The target was UPF0127 protein PF1050 from Pyrococcus furiosus: MLNVTKGKEIRIEVRFADNFIKRFLGLMFRKPRYVLIFVLPLETRINASVHGLFMREAIDVIFLNSNKEVVDLTVLKPWRFYVPKRPAKYIVEGPRGIIEALSVEVGDRLEWNRMI

The starting design was an 83-residue minibinder: MSIEELLREEVKLGGYPFYFYIAFSRFLKEDEGLTPEDIEGDPLKKVKVFRKLMKKYAEVFGEKFMEELEEELEEIEEEIEAE

This is the structural model for those sequences.
């Protein structure tokens, strides 16, 4: 996973929540050892909300627009709910520390090695 | 809105997670008599409670969805047990 703006990369497995069941479950019940990417049907704010129901641990969450530019980021704790401050097309959920390891800031552009 | 109505709106909107958040929060408290603390640190119980909610409202999601969901939940349970 690459922060293009800062030239920082981490080697982590990337998975996609590319159907309704995977989006519905997210990282529920799991300890993430991978990044889960949500691709939303359109750029949206409210429908890009995330919840911590059934989460085992806090996670890092990054919200990206259609150009894969960071518009918001947060740490999502179990049982919490978060609405991004700006509309997003992509949601990146991963283990605590990926925001720091990639030096992610609002306005940065991210990439992952897949066609979507 | 009832739990069923909240879940139908979640399905209709294609991932508006706020309705599921409210629906589950009500289910945990009102139907199970549990708090988040009661299932904290117990991932298999989390799966059990989630499965109970989904089975109760299976008509909202449909048979095919519920079959695929159960396969995913079984995989998740195997992962937890392998820890």
């Amino acid at each position: 996973m690459l922060n293009v703006t800062k030239g920082k990369e981490i080697r982590i497995e990337v998975r996609f929540a590319d159907n309704f069941i995977k989006r519905f479950l997210g990282l529920m019940f799991r300890k993430p050892r991978y990044v889960l990417i949500f691709v939303l049907p359109l750029e949206t704010r409210i429908n890009a909300s995330v919840h911590g129901l059934f989460m085992r641990e806090a996670i890092d969450v990054i919200f990206l627009n259609s150009n894969k530019e960071v518009v918001d980021l947060t740490v999502l704790k179990p049982w919490r709910f978060y609405v991004p401050k700006r509309p997003a097309k992509y949601i990146v959920e991963g283990p605590r520390g990926i925001i720091e390891a990639l030096s992610v800031e609002v306005g940065d552009r991210l990439e992952w090695n897949r066609m979507i | 809105m009832s739990i069923e109505e909240l879940l139908r709106e979640e399905v209709k909107l294609g991932g508006y997670p706020f309705y599921f958040y409210i629906a589950f929060s009500r289910f945990l408290k009102e139907d199970e008599g549990l708090t988040p603390e009661d299932i904290e640190g117990d991932p298999l119980k989390k799966v059990k409670v989630f499965r109970k909610l989904m089975k109760k409202y299976a008509e909202v999601f449909g048979e095919k969805f519920m079959e695929e969901l159960e396969e995913e939940l079984e995989e998740i349970e195997e992962e937890i047990e392998a820890e």

The target site was largely hydrophobic, comprising helical Phe20, Ile21, Phe24 and Leu25 and loop residues Phe29, Leu53, Phe54, Trp79 and Phe81. The binder covered it mainly with helices 2, 3 and 4, and formed salt bridges to the target's Arg30 and Arg56. All structures, and all verdicts on whether binding rose, fell or held, were computed rather than measured.

## Variant 1: F18L

Binder Phe18, in helix 2, lay against target Phe81. With F18L, the binder was predicted to bind about as tightly as the starting design, which remained the current lead. Leucine also reached Phe81, suggesting that this contact needed no aromatic ring.

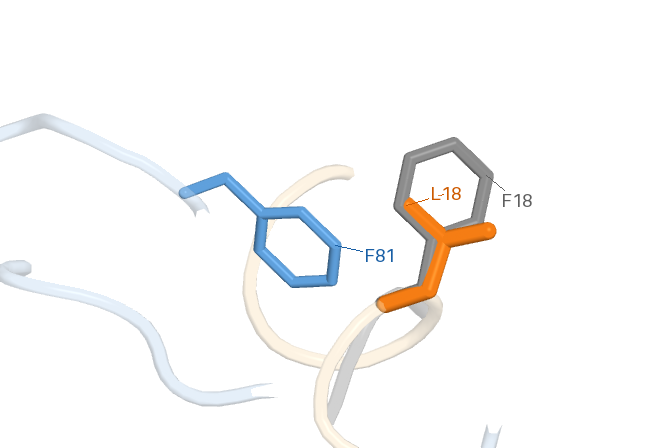
F18L beside target Phe81, with the old side chain gray, the new one orange and the target blue. The close-ups each come from a single predicted structure, whose polar contacts are dashed; some don't hold up in repeat predictions, and the text doesn't count them.

## Variant 2: G14I+E68W

Binder Gly14, in a loop, grazed target Phe20, while Glu68 in helix 4 rested on target Ile21. With G14I+E68W, the modelled hold on the target was essentially unchanged. Ile14 only brushed target Asn47, and Trp68 stayed on Ile21. The added bulk apparently found little more to bury, and neither replacement was kept.

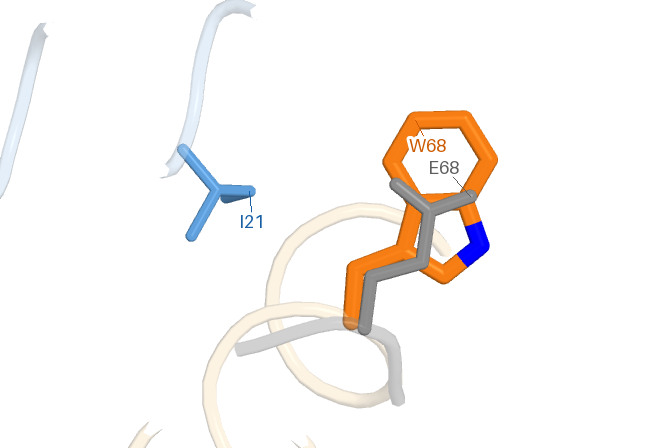
E68W beside target Ile21.

## Variant 3: I76L

Binder Ile76, in helix 4, touched target Phe29 and Arg30. The prediction for I76L was a probable loss in affinity, so isoleucine stayed. Leucine retained both partners. Its different branching may have fitted less well, but the contacts gave no clear explanation.

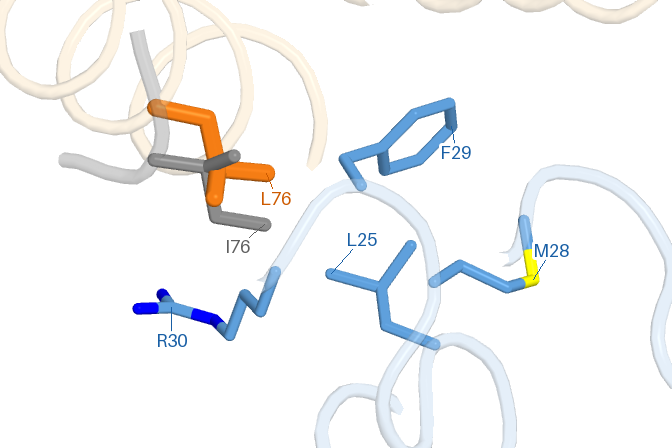
I76L with target Leu25, Met28, Phe29 and Arg30.

## Variant 4: L13Q

Binder Leu13, in helix 1, had no lasting contact with the target. Relative to the current lead, L13Q did not appreciably alter the computed association and was set aside. Glutamine found no partner either, which probably explained why polarity mattered little here.

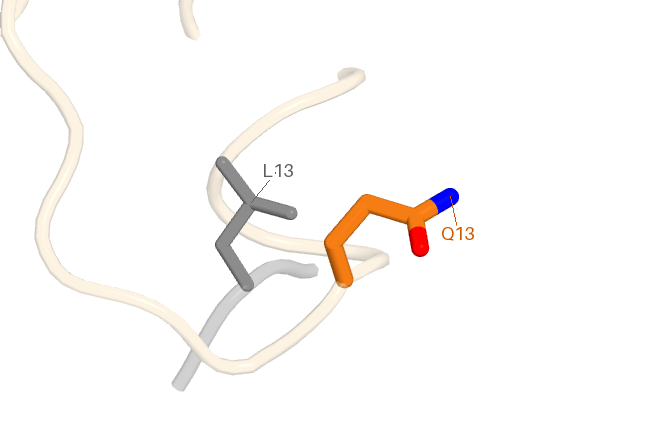
L13Q, with no target residue near enough to be drawn.

## Variant 5: K46L

Binder Lys46, in helix 3, leaned on target Phe29 and Phe54. Predicted engagement by the K46L variant stayed about the same, and lysine was retained. Leucine met both rings and added target Trp79, but binder Leu28 lost that tryptophan, so gains and losses may have cancelled.

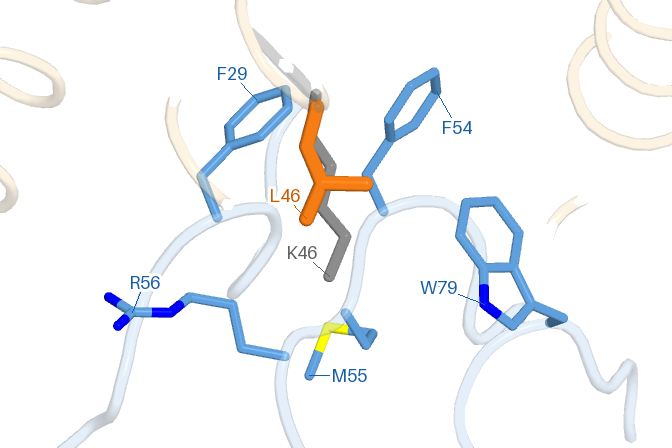
K46L with target Phe29, Phe54, Met55, Arg56 and Trp79.

## Variant 6: F24L+E83D

Binder Phe24, in helix 2, contacted target Leu53, Phe54 and Trp79, while the binder's terminal Glu83 paired with target Arg56. With F24L+E83D, the binder was predicted to bind less tightly, and the pair was dropped.

Leu24 kept all three partners, and the shorter Asp83 kept the salt bridge. Nearby, binder Pro17 and Phe18 lost target Phe81, hinting that helix 2 sat differently. Neither replacement could be blamed individually.

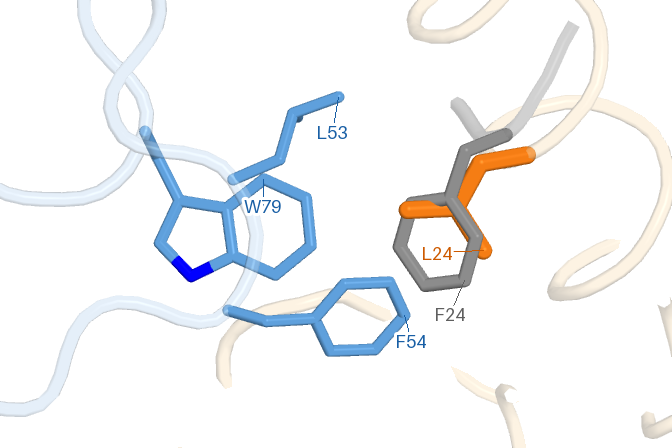
F24L with target Leu53, Phe54 and Trp79.

## Variant 7: F18L+F24A

Two binder rings in helix 2 were replaced together: Phe18, on target Phe81, and Phe24, on target Leu53, Phe54 and Trp79. With F18L+F24A, the modelled hold tightened, and this variant became the current lead.

Leu18 preserved its contact, whereas Ala24 reached only Leu53. Because F18L alone had been neutral, F24A probably supplied the gain, although the two might have cooperated. Alanine favors helices and may have relieved crowding against the target's loops, which the still bulky leucine in variant 6 might not have done.

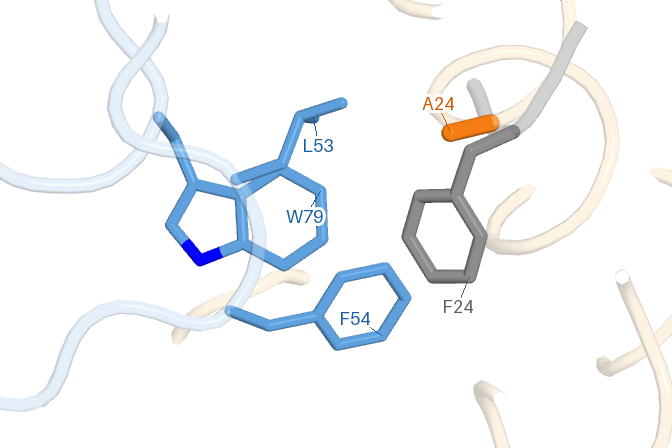
F24A with target Leu53, Phe54 and Trp79.

## Variant 8: K45E

Binder Lys45, in helix 3, made no persistent contact with the target. K45E brought no real change in predicted affinity and was not kept. Glutamate likewise lacked a partner, so the reversed charge was probably too far from the target to matter.

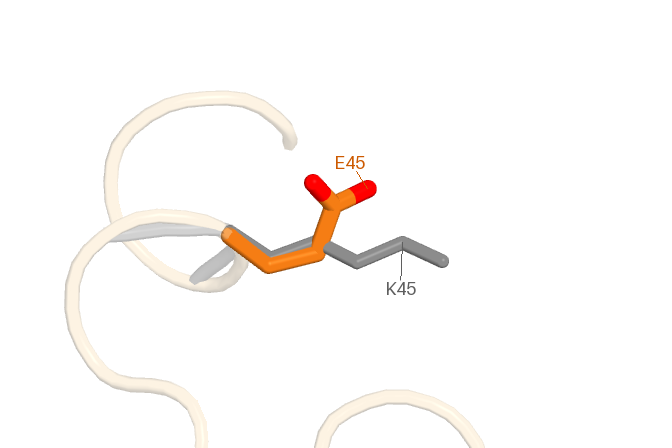
K45E, with no target residue near enough to be drawn.

## Variant 9: K46Q

Binder Lys46 still lay against target Phe29 and Phe54. Relative to the current lead, K46Q left the computed association much as it was, and lysine again stayed. Glutamine touched the same rings. Since lysine, leucine and glutamine all served, the contact probably depended on side-chain carbons more than on charge.

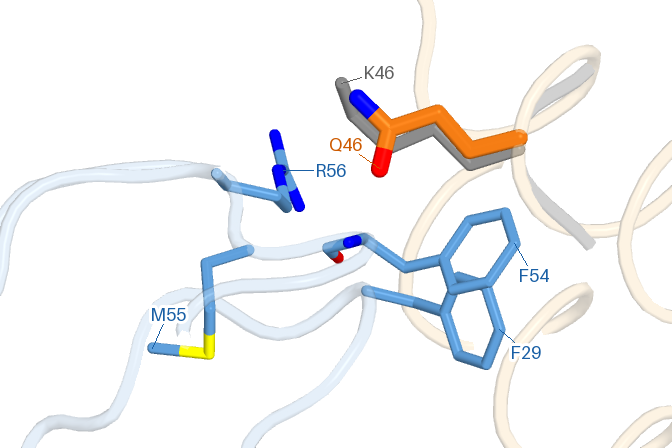
K46Q with target Phe29, Phe54, Met55 and Arg56.

## Variant 10: E10Y

Binder Glu10, in helix 1, had touched target Phe24 in the starting design but had no stable partner in the current lead. Predicted engagement by the E10Y variant intensified, and the replacement was carried forward.

Tyrosine settled against target Phe20 and Phe24, and the backbone of binder Leu13 gained a hydrogen bond to target Asn47. An aromatic ring plausibly suited these phenylalanines better than a carboxylate, which is costly to remove from water.

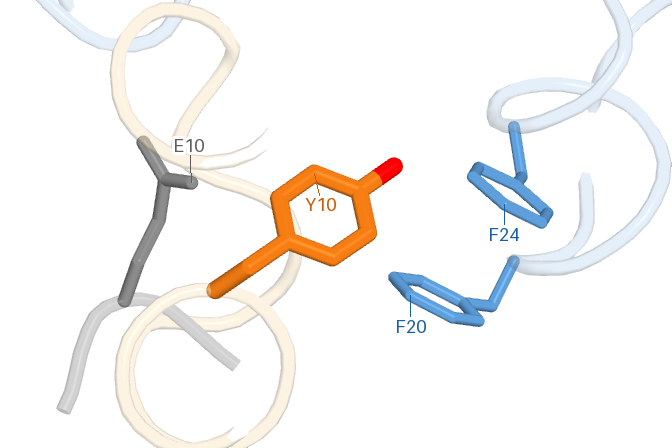
E10Y with target Phe20 and Phe24.

## Variant 11: P43W

Binder Pro43, in helix 3, rested against target Arg56. With P43W, the binder was expected to bind less tightly, so proline remained.

Tryptophan spread over target Phe29, Phe54, Met55 and Arg56, but binder Ile39 lost target Phe54 and Trp79. The large ring may have displaced a useful neighbor, or proline may have been needed to shape the backbone. Reaching more of the target did not ensure a better fit.

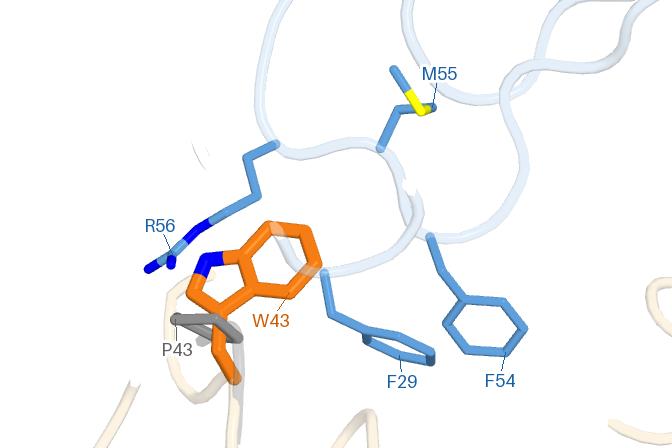
P43W with target Phe29, Phe54, Met55 and Arg56.

## Variant 12: S25M

Binder Ser25, in helix 2, only skimmed target Leu53. With S25M, the modelled hold tightened slightly, and this variant became the current lead. Methionine lay against target Leu53 and Trp79. Its flexible, nonpolar chain probably covered surface beyond the reach of the short, polar serine.

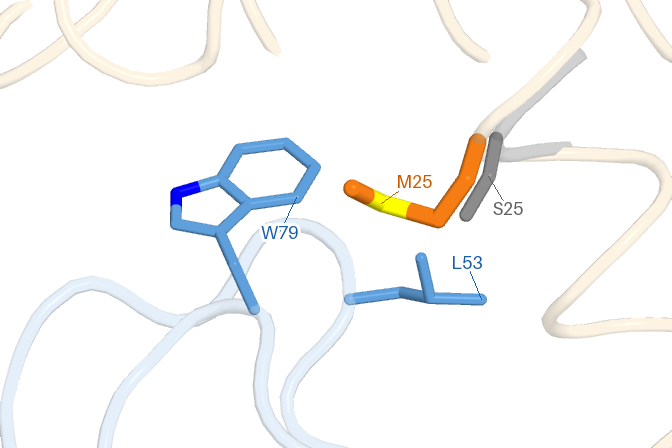
S25M with target Leu53 and Trp79.

## Variant 13: Y21F

Binder Tyr21, in helix 2, nestled among target His51, Leu53, Trp79, Arg80 and Phe81 and hydrogen-bonded to the backbone of Trp79. Y21F gave no appreciable change in predicted affinity, and tyrosine was retained. Phenylalanine lost the hydrogen bond but kept every neighbor, suggesting that the ring did most of the work.

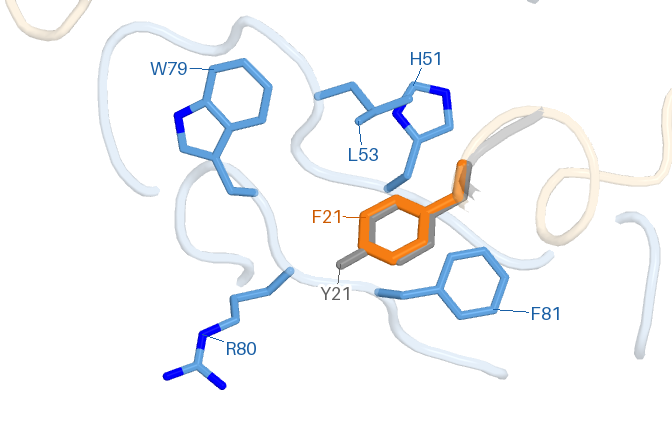
Y21F with target His51, Leu53, Trp79, Arg80 and Phe81.

## Variant 14: E79Y

Binder Glu79, in helix 4, formed a salt bridge with target Arg30. Relative to the current lead, E79Y scarcely altered the computed association and was not adopted. Tyrosine gave up the bridge and only brushed target Lys31. The ion pair may have contributed little, as is common where water competes for the charges.

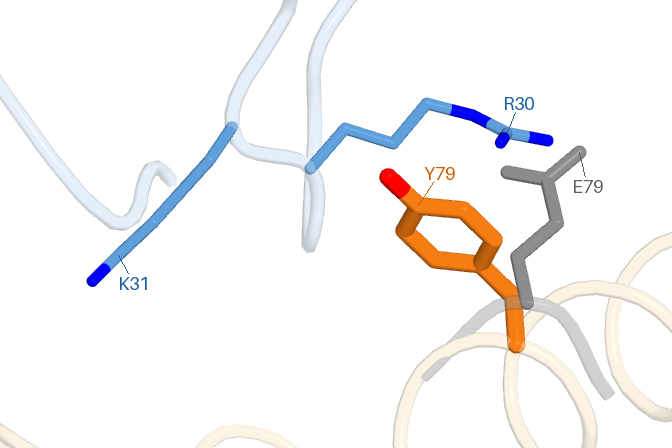
E79Y with target Arg30 and Lys31.

## The final design

The best design, F18L+F24A+E10Y+S25M, was predicted to bind far better than the starting design, and its interface was modelled with confidence.

Its sequence was: MSIEELLREYVKLGGYPLYFYIAAMRFLKEDEGLTPEDIEGDPLKKVKVFRKLMKKYAEVFGEKFMEELEEELEEIEEEIEAE

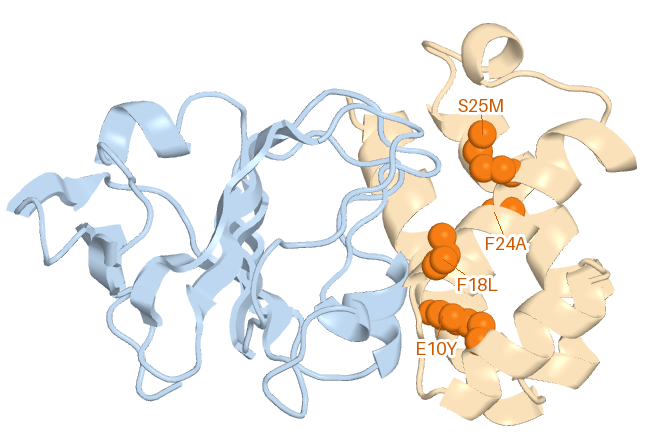
The final complex, with the target pale blue, the binder pale orange and side chains that differ from the start as orange spheres.

For this target, the predictions favored nonpolar side chains sized to the available space. The binder did best with an aromatic ring at position 10 facing target Phe20 and Phe24, a small residue at 24 beside target Leu53 and, more modestly, a flexible hydrophobic chain at 25 reaching target Leu53 and Trp79. Either tyrosine or phenylalanine served at binder position 21. Binder Phe20, Phe50, Phe65 and Leu69 also carried the modelled interface, although they were never varied.

Binder positions 13, 14, 18, 45, 46, 68 and 79 tolerated the replacements tried, with no evident benefit. The predictions favored keeping binder Pro43 and probably Ile76, and avoiding both tryptophan at 43 and the F24L+E83D combination.